# Side-chain replacements in a nanobody against a sensory rhodopsin transducer

A surface that mixes leucines and prolines with polar and positively charged side chains poses a chemical problem: a binder has to cover the hydrocarbon without burying polar groups that have no partner. The sensory rhodopsin transducer of Aromatoleum aromaticum presents such a site, spread over strands and loops, and the binder here is a 117-residue nanobody. Every structure and outcome below reflects how a prediction model sees the interface, and none comes from an experiment.

Target sequence: MDPIGKRRWAIAEGYIPPSSPDASYELKSHEAACILNAGDRLAQIKITIFFTDREPAGPYLLTVPPRRTCHLRFDELDNPEPIPVNTPYSSVIESTVPVVVQHTRLDSRQAALALLTTIAYAD

Starting nanobody: QVQLQESGGGLVEAGGSLRLSCLGSGLFEDLFATGWFRQAPGKEREFVASITKNGGDINYADSVKGRFTISRDNAKNTVYLQMSSLKPEDTAVYYCAGNYDGDDDVWGQGTQVTVSS

The two are predicted to dock like this:
């Protein structure tokens, strides 16, 4: 039986807020994709980042082992290039096997903290 | 299409070391990542390690972490698995594998590793 998930995903929202220099790692502003590989095969992941006024960045490559999850911080991607802070972007996430993708953001520029999360669009 | 071939297996005493090689050909440069898997007699195949094409993301199974090291040499289209501190539990046929935007994994023919006590 096929594992849960899809192989093509998009997150139409993306923005890495600037962080306070004094924020702890857990409280630094960040943008993340949570990728679940519930299957028995290695998931090979390619991410492409789209912007409003420049050509896309990528591909960014990672794997998610069988029966594992990955909590990818977009603000920590740097190969081939970092994603700029304070810049709108979108992402396409492709997997060679079915996975489930969920998006989260923490914006910690103010003490009131802002969190959002959504399931990514699966095609 | 990509083709994968493992080599470097053999008989080794517990505590010893081996280096496995996975030589890729065909569309190997189009794979995003290559993984090592192993299957002991009577057991299901299990994940061992993976490495991305650019070397930037590496994963290990808990059972081998700290003892095995995966690496790649893109000029030779080869992925390596350096195995150290081998245990009898590591005895298995070791396979390298990948998949390209499709349904089926591509597997090598496997190489036998036998760890004697």
């Amino acid at each position: 039986m096929d594992p849960i998930g899809k192989r093509r995903w998009a997150i139409a929202e993306g923005y890495i807020p600037p962080s306070s220099p004094d924020a702890s790692y857990e409280l630094k502003s960040h943008e993340a994709a949570c990728i679940l590989n519930a299957g028995d095969r290695l998931a090979q992941i390619k991410i492409t980042i789209f912007f409003t006024d420049r050509e896309p960045a990528g591909p960014y490559l990672l794997t998610v082992p069988p029966r594992r999850t990955c909590h990818l911080r977009f603000d920590e991607l740097d190969n081939p290039e970092p994603i700029p802070v304070n810049t709108p972007y979108s992402s396409v996430i492709e997997s060679t096997v079915p996975v489930v993708v969920q998006h989260t953001r923490l914006d910690s520029r103010q003490a009131a903290l802002a969190l959002l999360t959504t399931i990514a669009y699966a095609d | 299409q990509v083709q994968l071939q493992e080599s470097g297996g053999g008989l080794v005493e517990a505590g010893g070391s081996l280096r496995l090689s996975c030589l890729g050909s065909g569309l190997f440069e189009d794979l995003f990542a290559t993984g090592w898997f192993r299957q002991a007699p009577g057991k299901e195949r299990e994940f061992v390690a993976s490495i991305t094409k650019n070397g930037g993301d590496i994963n290990y199974a808990d059972s081998v972490k700290g003892r095995f090291t995966i690496s790649r040499d893109n000029a030779k289209n080869t992925v390596y698995l350096q195995m150290s501190s081998l245990k009898p539990e590591d005895t298995a046929v070791y396979y390298c594998a990948g998949n390209y935007d499709g349904d089926d994994d591509v597997w090598g023919q496997g190489t036998q590793v036998t760890v004697s006590s």

Numbering runs sequentially along each chain and follows no antibody scheme. Each variant is made from, and compared with, the working design, meaning the best design up to that point.

## G102F

G102F, in CDR3, is predicted to be harmful. Glycine only grazes target Arg7, Arg41 and Thr96, and phenylalanine engages them no further, although binder Lys53 gains contact with target Leu61. The loop may be giving up glycine's backbone freedom for a ring with nowhere to settle.

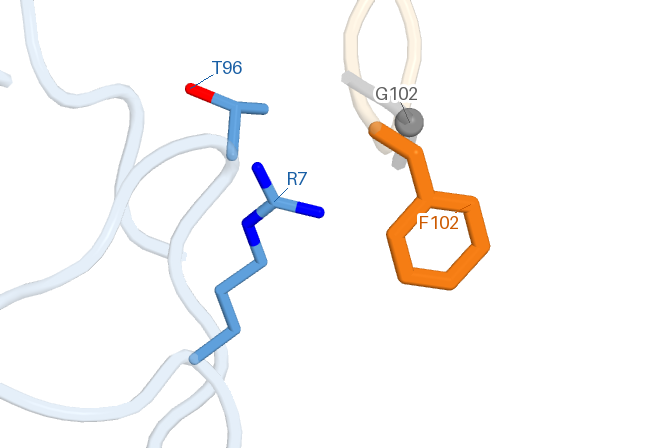
G102F beside target Arg7 and Thr96, with the old side chain gray, the new one orange and target residues blue. Here and below, any dashes link polar atoms that lie close in one sampled model; the discussion ignores those that don't recur across predictions.

## D57N

The CDR2 replacement D57N is predicted to be tolerated, with no clear gain, so Asp57 stays. Both side chains rest against target Leu62 and hydrogen-bond to the backbone and side chain of target Thr63. Binder Lys53 again picks up target Leu61. Since a neutral amide serves about as well, the negative charge appears dispensable.

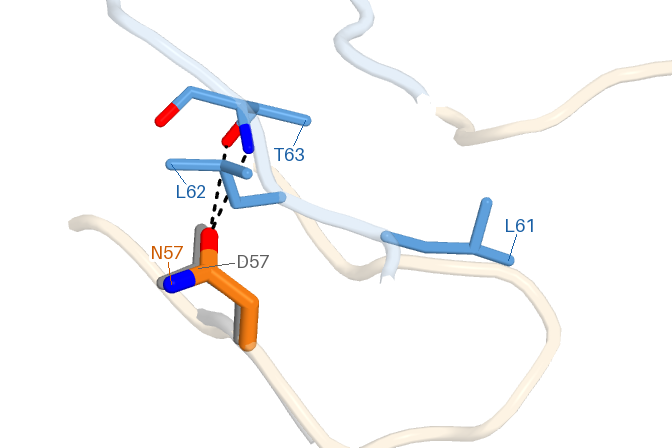
D57N with target Leu61, Leu62 and Thr63.

## T34A

Computed binding goes down with T34A in CDR1. Threonine only brushes target Leu42, and alanine has no consistent contact. Binder Phe32 and Lys53 gain packing against target Ile45 and Leu61, respectively, but hydrogen bonds disappear between Phe32 and target Gln44, and between binder Asn99 and target Leu42 and Gln44. Thr34 may therefore help position other binder residues.

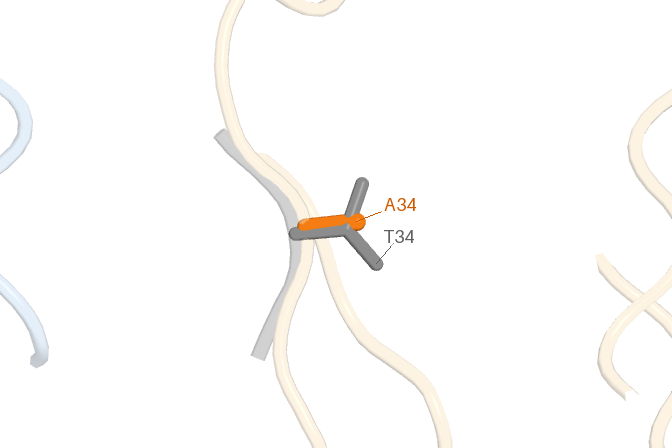
T34A, with no target residue near enough to be drawn.

## T52W

T52W, in CDR2, is predicted to be severely damaging. Threonine lies against target Leu61 and Leu62, whereas the tryptophan variant cannot be placed reliably on the target. Leucines can be good partners for an indole ring, so the likelier trouble is a lack of room.

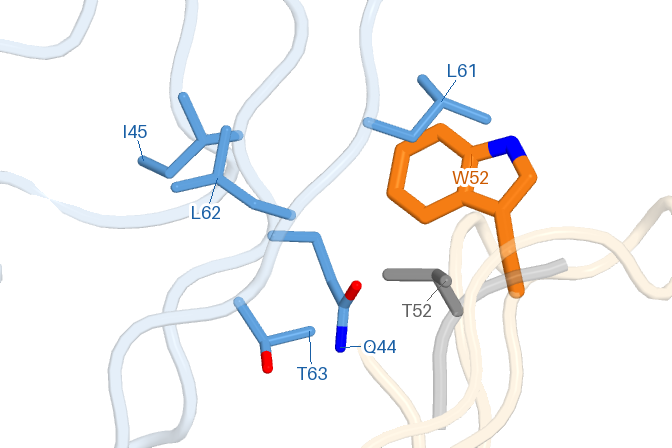
T52W among target Gln44, Ile45, Leu61, Leu62 and Thr63.

## N54L

With N54L in CDR2, the nanobody is expected to be a much weaker binder. Asparagine touches target Leu61, a seemingly natural partner for another leucine, yet the variant has no dependable binding arrangement. There are thus no new contacts to interpret, though the loop may need a small polar residue here.

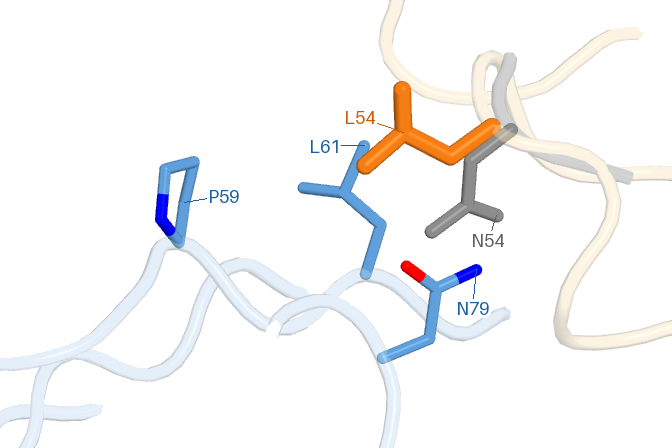
N54L near target Pro59, Leu61 and Asn79.

## D57L

Computed binding goes down sharply when CDR2 carries D57L, and the position of the nanobody becomes uncertain. Leucine could in principle keep aspartate's packing against target Leu62, but its side chain cannot hydrogen-bond to target Thr63. Taken with D57N, this suggests that hydrogen bonding is what position 57 supplies.

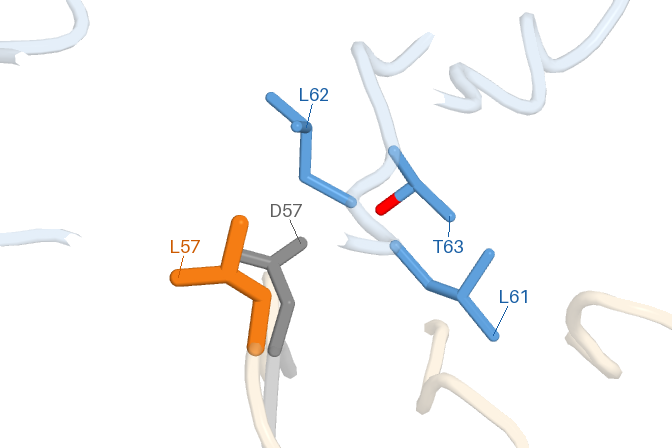
D57L with target Leu61, Leu62 and Thr63.

## N59Y

N59Y, also in CDR2, is predicted to be very harmful. Asparagine hydrogen-bonds to the backbone and side chain of target Thr63 while leaning on target Pro65. With tyrosine, no convincing complex emerges. Its hydroxyl probably sits too far out to replace the short amide, and its ring may crowd the site.

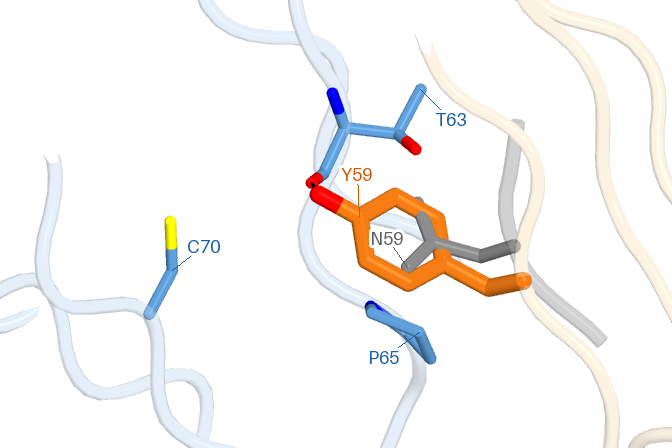
N59Y beside target Thr63, Pro65 and Cys70.

## D105Y

The CDR3 variant D105Y is expected to be a far weaker binder. Aspartate lies against target Arg41 and forms a salt bridge with it, while the tyrosine variant finds no well-defined placement. Aromatic rings can stack on arginine, but that apparently does not replace the charge pair. The starting sequence remains the working design.

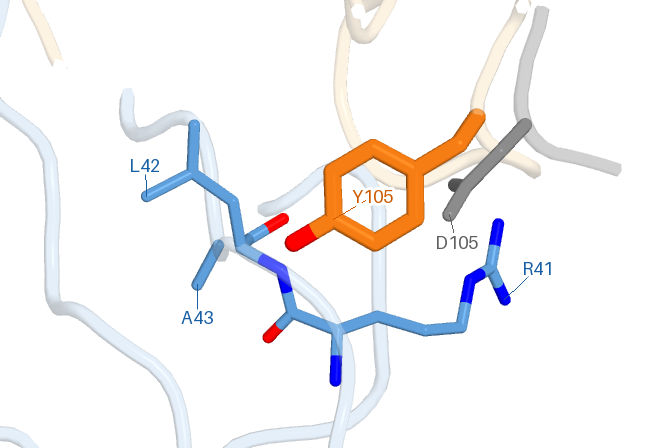
D105Y laid onto the earlier design's pose, with target Arg41, Leu42 and Ala43.

## D103E

Computed binding goes up with D103E in CDR3, and the replacement enters the working design. Aspartate and glutamate both hydrogen-bond through their backbone to target Arg41, so the contacts do not explain the gain. One possibility is that the longer side chain places its charge more comfortably near the target's arginines.

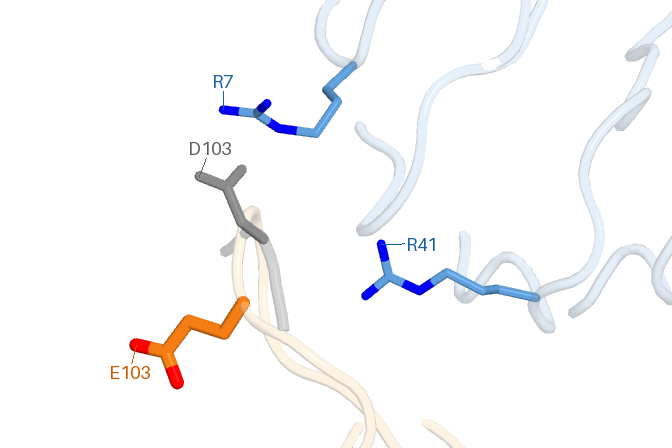
D103E with target Arg7 and Arg41.

## N54D

N54D is predicted to be harmless but no improvement, so CDR2 keeps Asn54. Aspartate preserves the contact with target Leu61 and adds a hydrogen bond to target Asn79, while binder Phe32 trades target Leu61 for target Thr96. The added bond brings no evident net benefit. Alongside N54L, this points to a preference for a short polar side chain, charged or neutral.

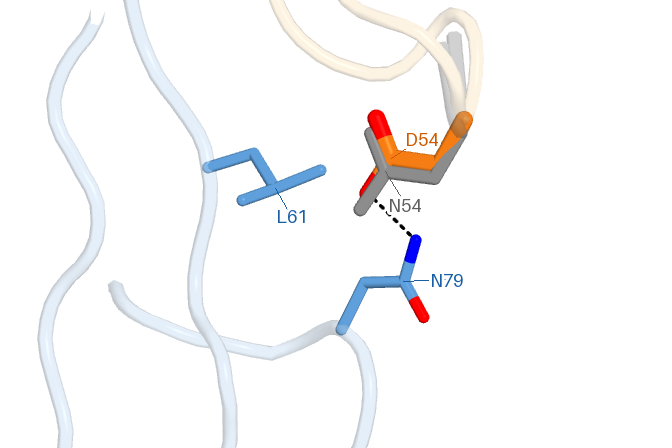
N54D near target Leu61 and Asn79.

## L31T

In CDR1, L31T is predicted to be damaging. Leucine hardly reaches target Gln44, whereas threonine settles against target Lys46. However, binder Phe32 leaves target Leu61, binder Ser50 stops packing against target Thr63, and binder Asn99 loses its backbone hydrogen bond to target Gln44. The local gain seems to come with a poorer fit across the interface.

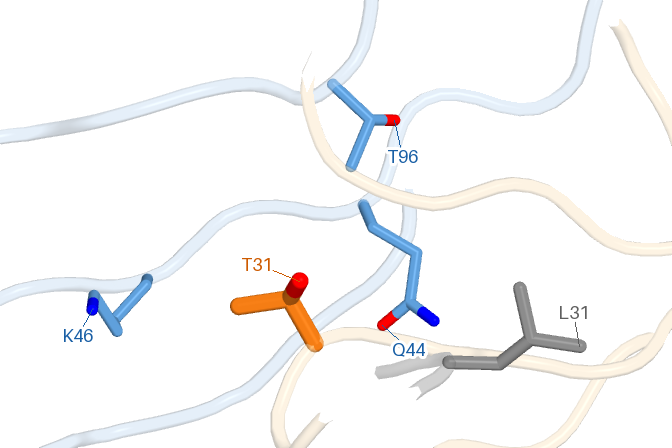
L31T with target Gln44, Lys46 and Thr96, the old binder laid onto the new pose.

## D105A

D105A in CDR3 sends computed binding steeply down. Alanine cannot reproduce aspartate's salt bridge to target Arg41, and the variant has no trustworthy pose. Because a small replacement fares badly just as bulky tyrosine does, the missing carboxylate is the likely common cause.

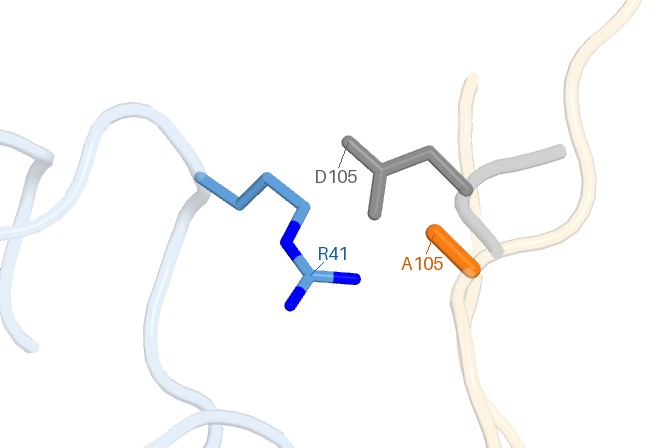
D105A beside target Arg41.

## D101R

Reversing a CDR3 charge with D101R is expected to give a weaker binder. In the working design, Asp101 forms a salt bridge with target Arg7, while the new arginine finds no lasting partner. Binder Asn99 gains packing against target Thr96 but loses hydrogen bonds to target Gln44 and the backbone of target Leu42. Repulsion between the arginines may displace the loop.

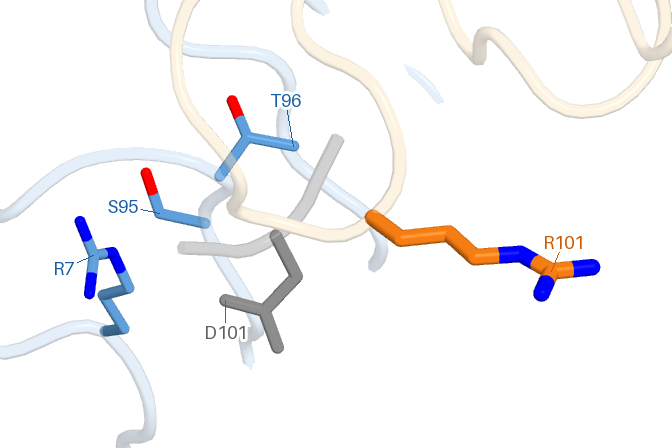
D101R with target Arg7, Ser95 and Thr96.

## F32L

F32L, in CDR1, is predicted to be advantageous and joins D103E in the working design. Phenylalanine touches target Gln44, Lys46 and Leu61. Leucine keeps only the packing and backbone hydrogen bond with Gln44, so the gain comes despite lost contacts. A smaller, more flexible side chain may let the loop sit with less strain.

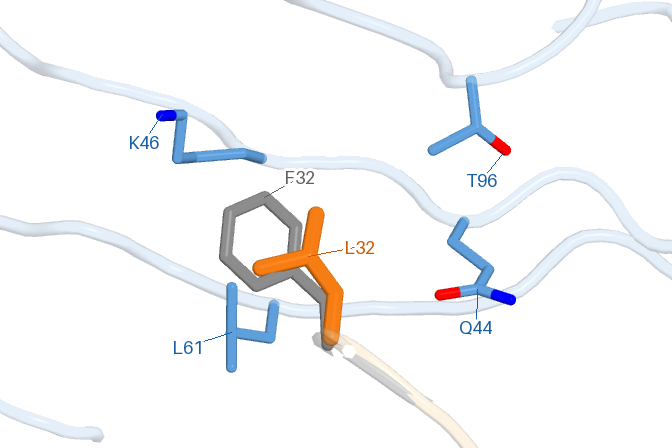
F32L among target Gln44, Lys46, Leu61 and Thr96.

## L32H

At the same position, L32H makes computed binding go down, and Leu32 stays. Histidine retains the interactions with target Gln44 and restores those with target Lys46 and Leu61. Both ring-bearing residues make these extra contacts and both trail leucine, which suggests that an aliphatic shape fits better.

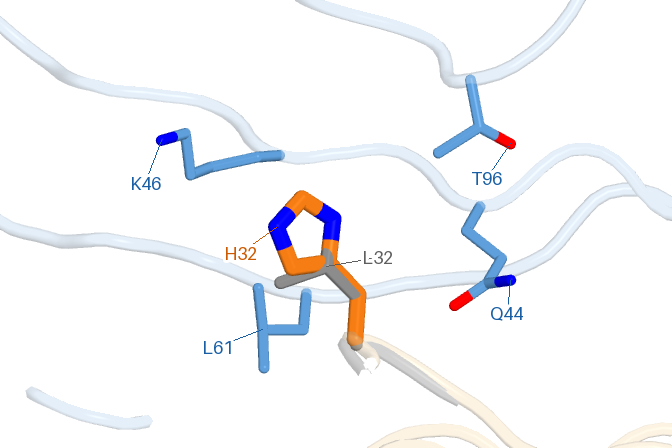
L32H among target Gln44, Lys46, Leu61 and Thr96.

## A33T

The CDR1 replacement A33T is predicted to be highly damaging. Alanine sits against target Gln44 and hydrogen-bonds to it through the backbone, but the threonine variant cannot be positioned with any assurance. A side chain that branches so near the backbone may prevent this close approach.

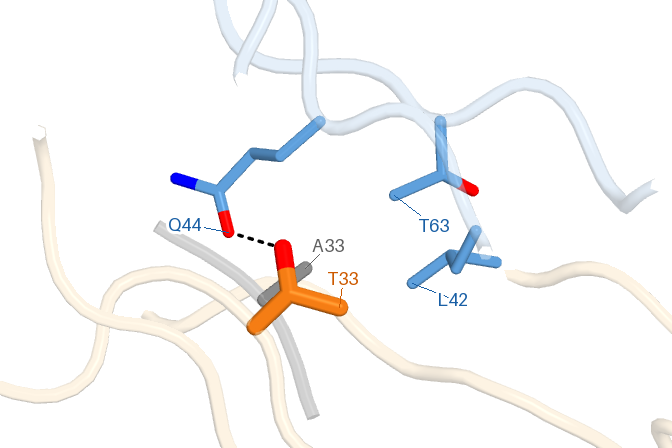
A33T with target Leu42, Gln44 and Thr63.

## The design with F32L and D103E

The best design overall carries F32L and D103E. It is expected to be a much stronger binder than the starting nanobody, although confidence in its predicted interface is only moderate.

Final nanobody: QVQLQESGGGLVEAGGSLRLSCLGSGLFEDLLATGWFRQAPGKEREFVASITKNGGDINYADSVKGRFTISRDNAKNTVYLQMSSLKPEDTAVYYCAGNYDGEDDVWGQGTQVTVSS

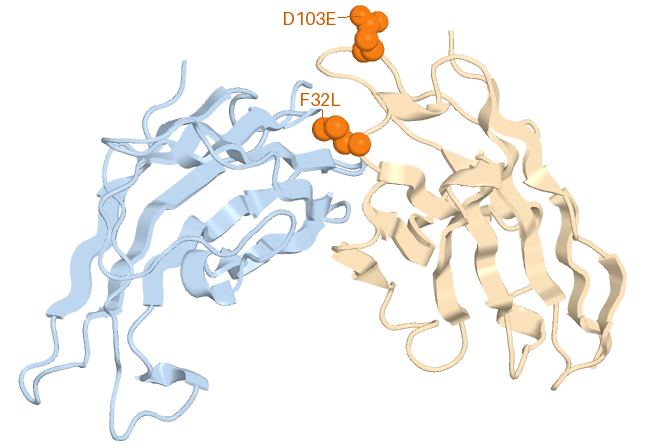
The whole final complex, with the target pale blue, the binder pale orange and the side chains changed by F32L and D103E as orange spheres.

## What this target wants from a binder

Around target Gln44, the predictions favor compact nonpolar side chains in CDR1: leucine over a ring at position 32, and alanine at 33. Binder Asn99 adds hydrogen bonds to target Leu42, Gln44 and Thr96, and binder Leu31 and Thr34 appear to support this arrangement indirectly.

Along the target strand from Leu61 to Thr63, they favor short polar residues in CDR2: threonine at 52, asparagine or aspartate at 54 and 57, and asparagine at 59. Binder Ser50 also bonds to target Thr63, and framework Phe47 covers target Leu42, Pro65 and Pro66, though no variant tests either position.

Facing the target's arginines, the predictions favor an acidic CDR3, with Asp101 for target Arg7, and Glu103 and Asp105 for target Arg41. Binder Gly102, whose backbone bonds to that of target Thr96 in the final model, is preferred over phenylalanine.

The changes to avoid, by these predictions, are added bulk at binder positions 33, 52 and 59, leucine at 54 or 57, a positive charge at 101, and loss of the carboxylate at 105.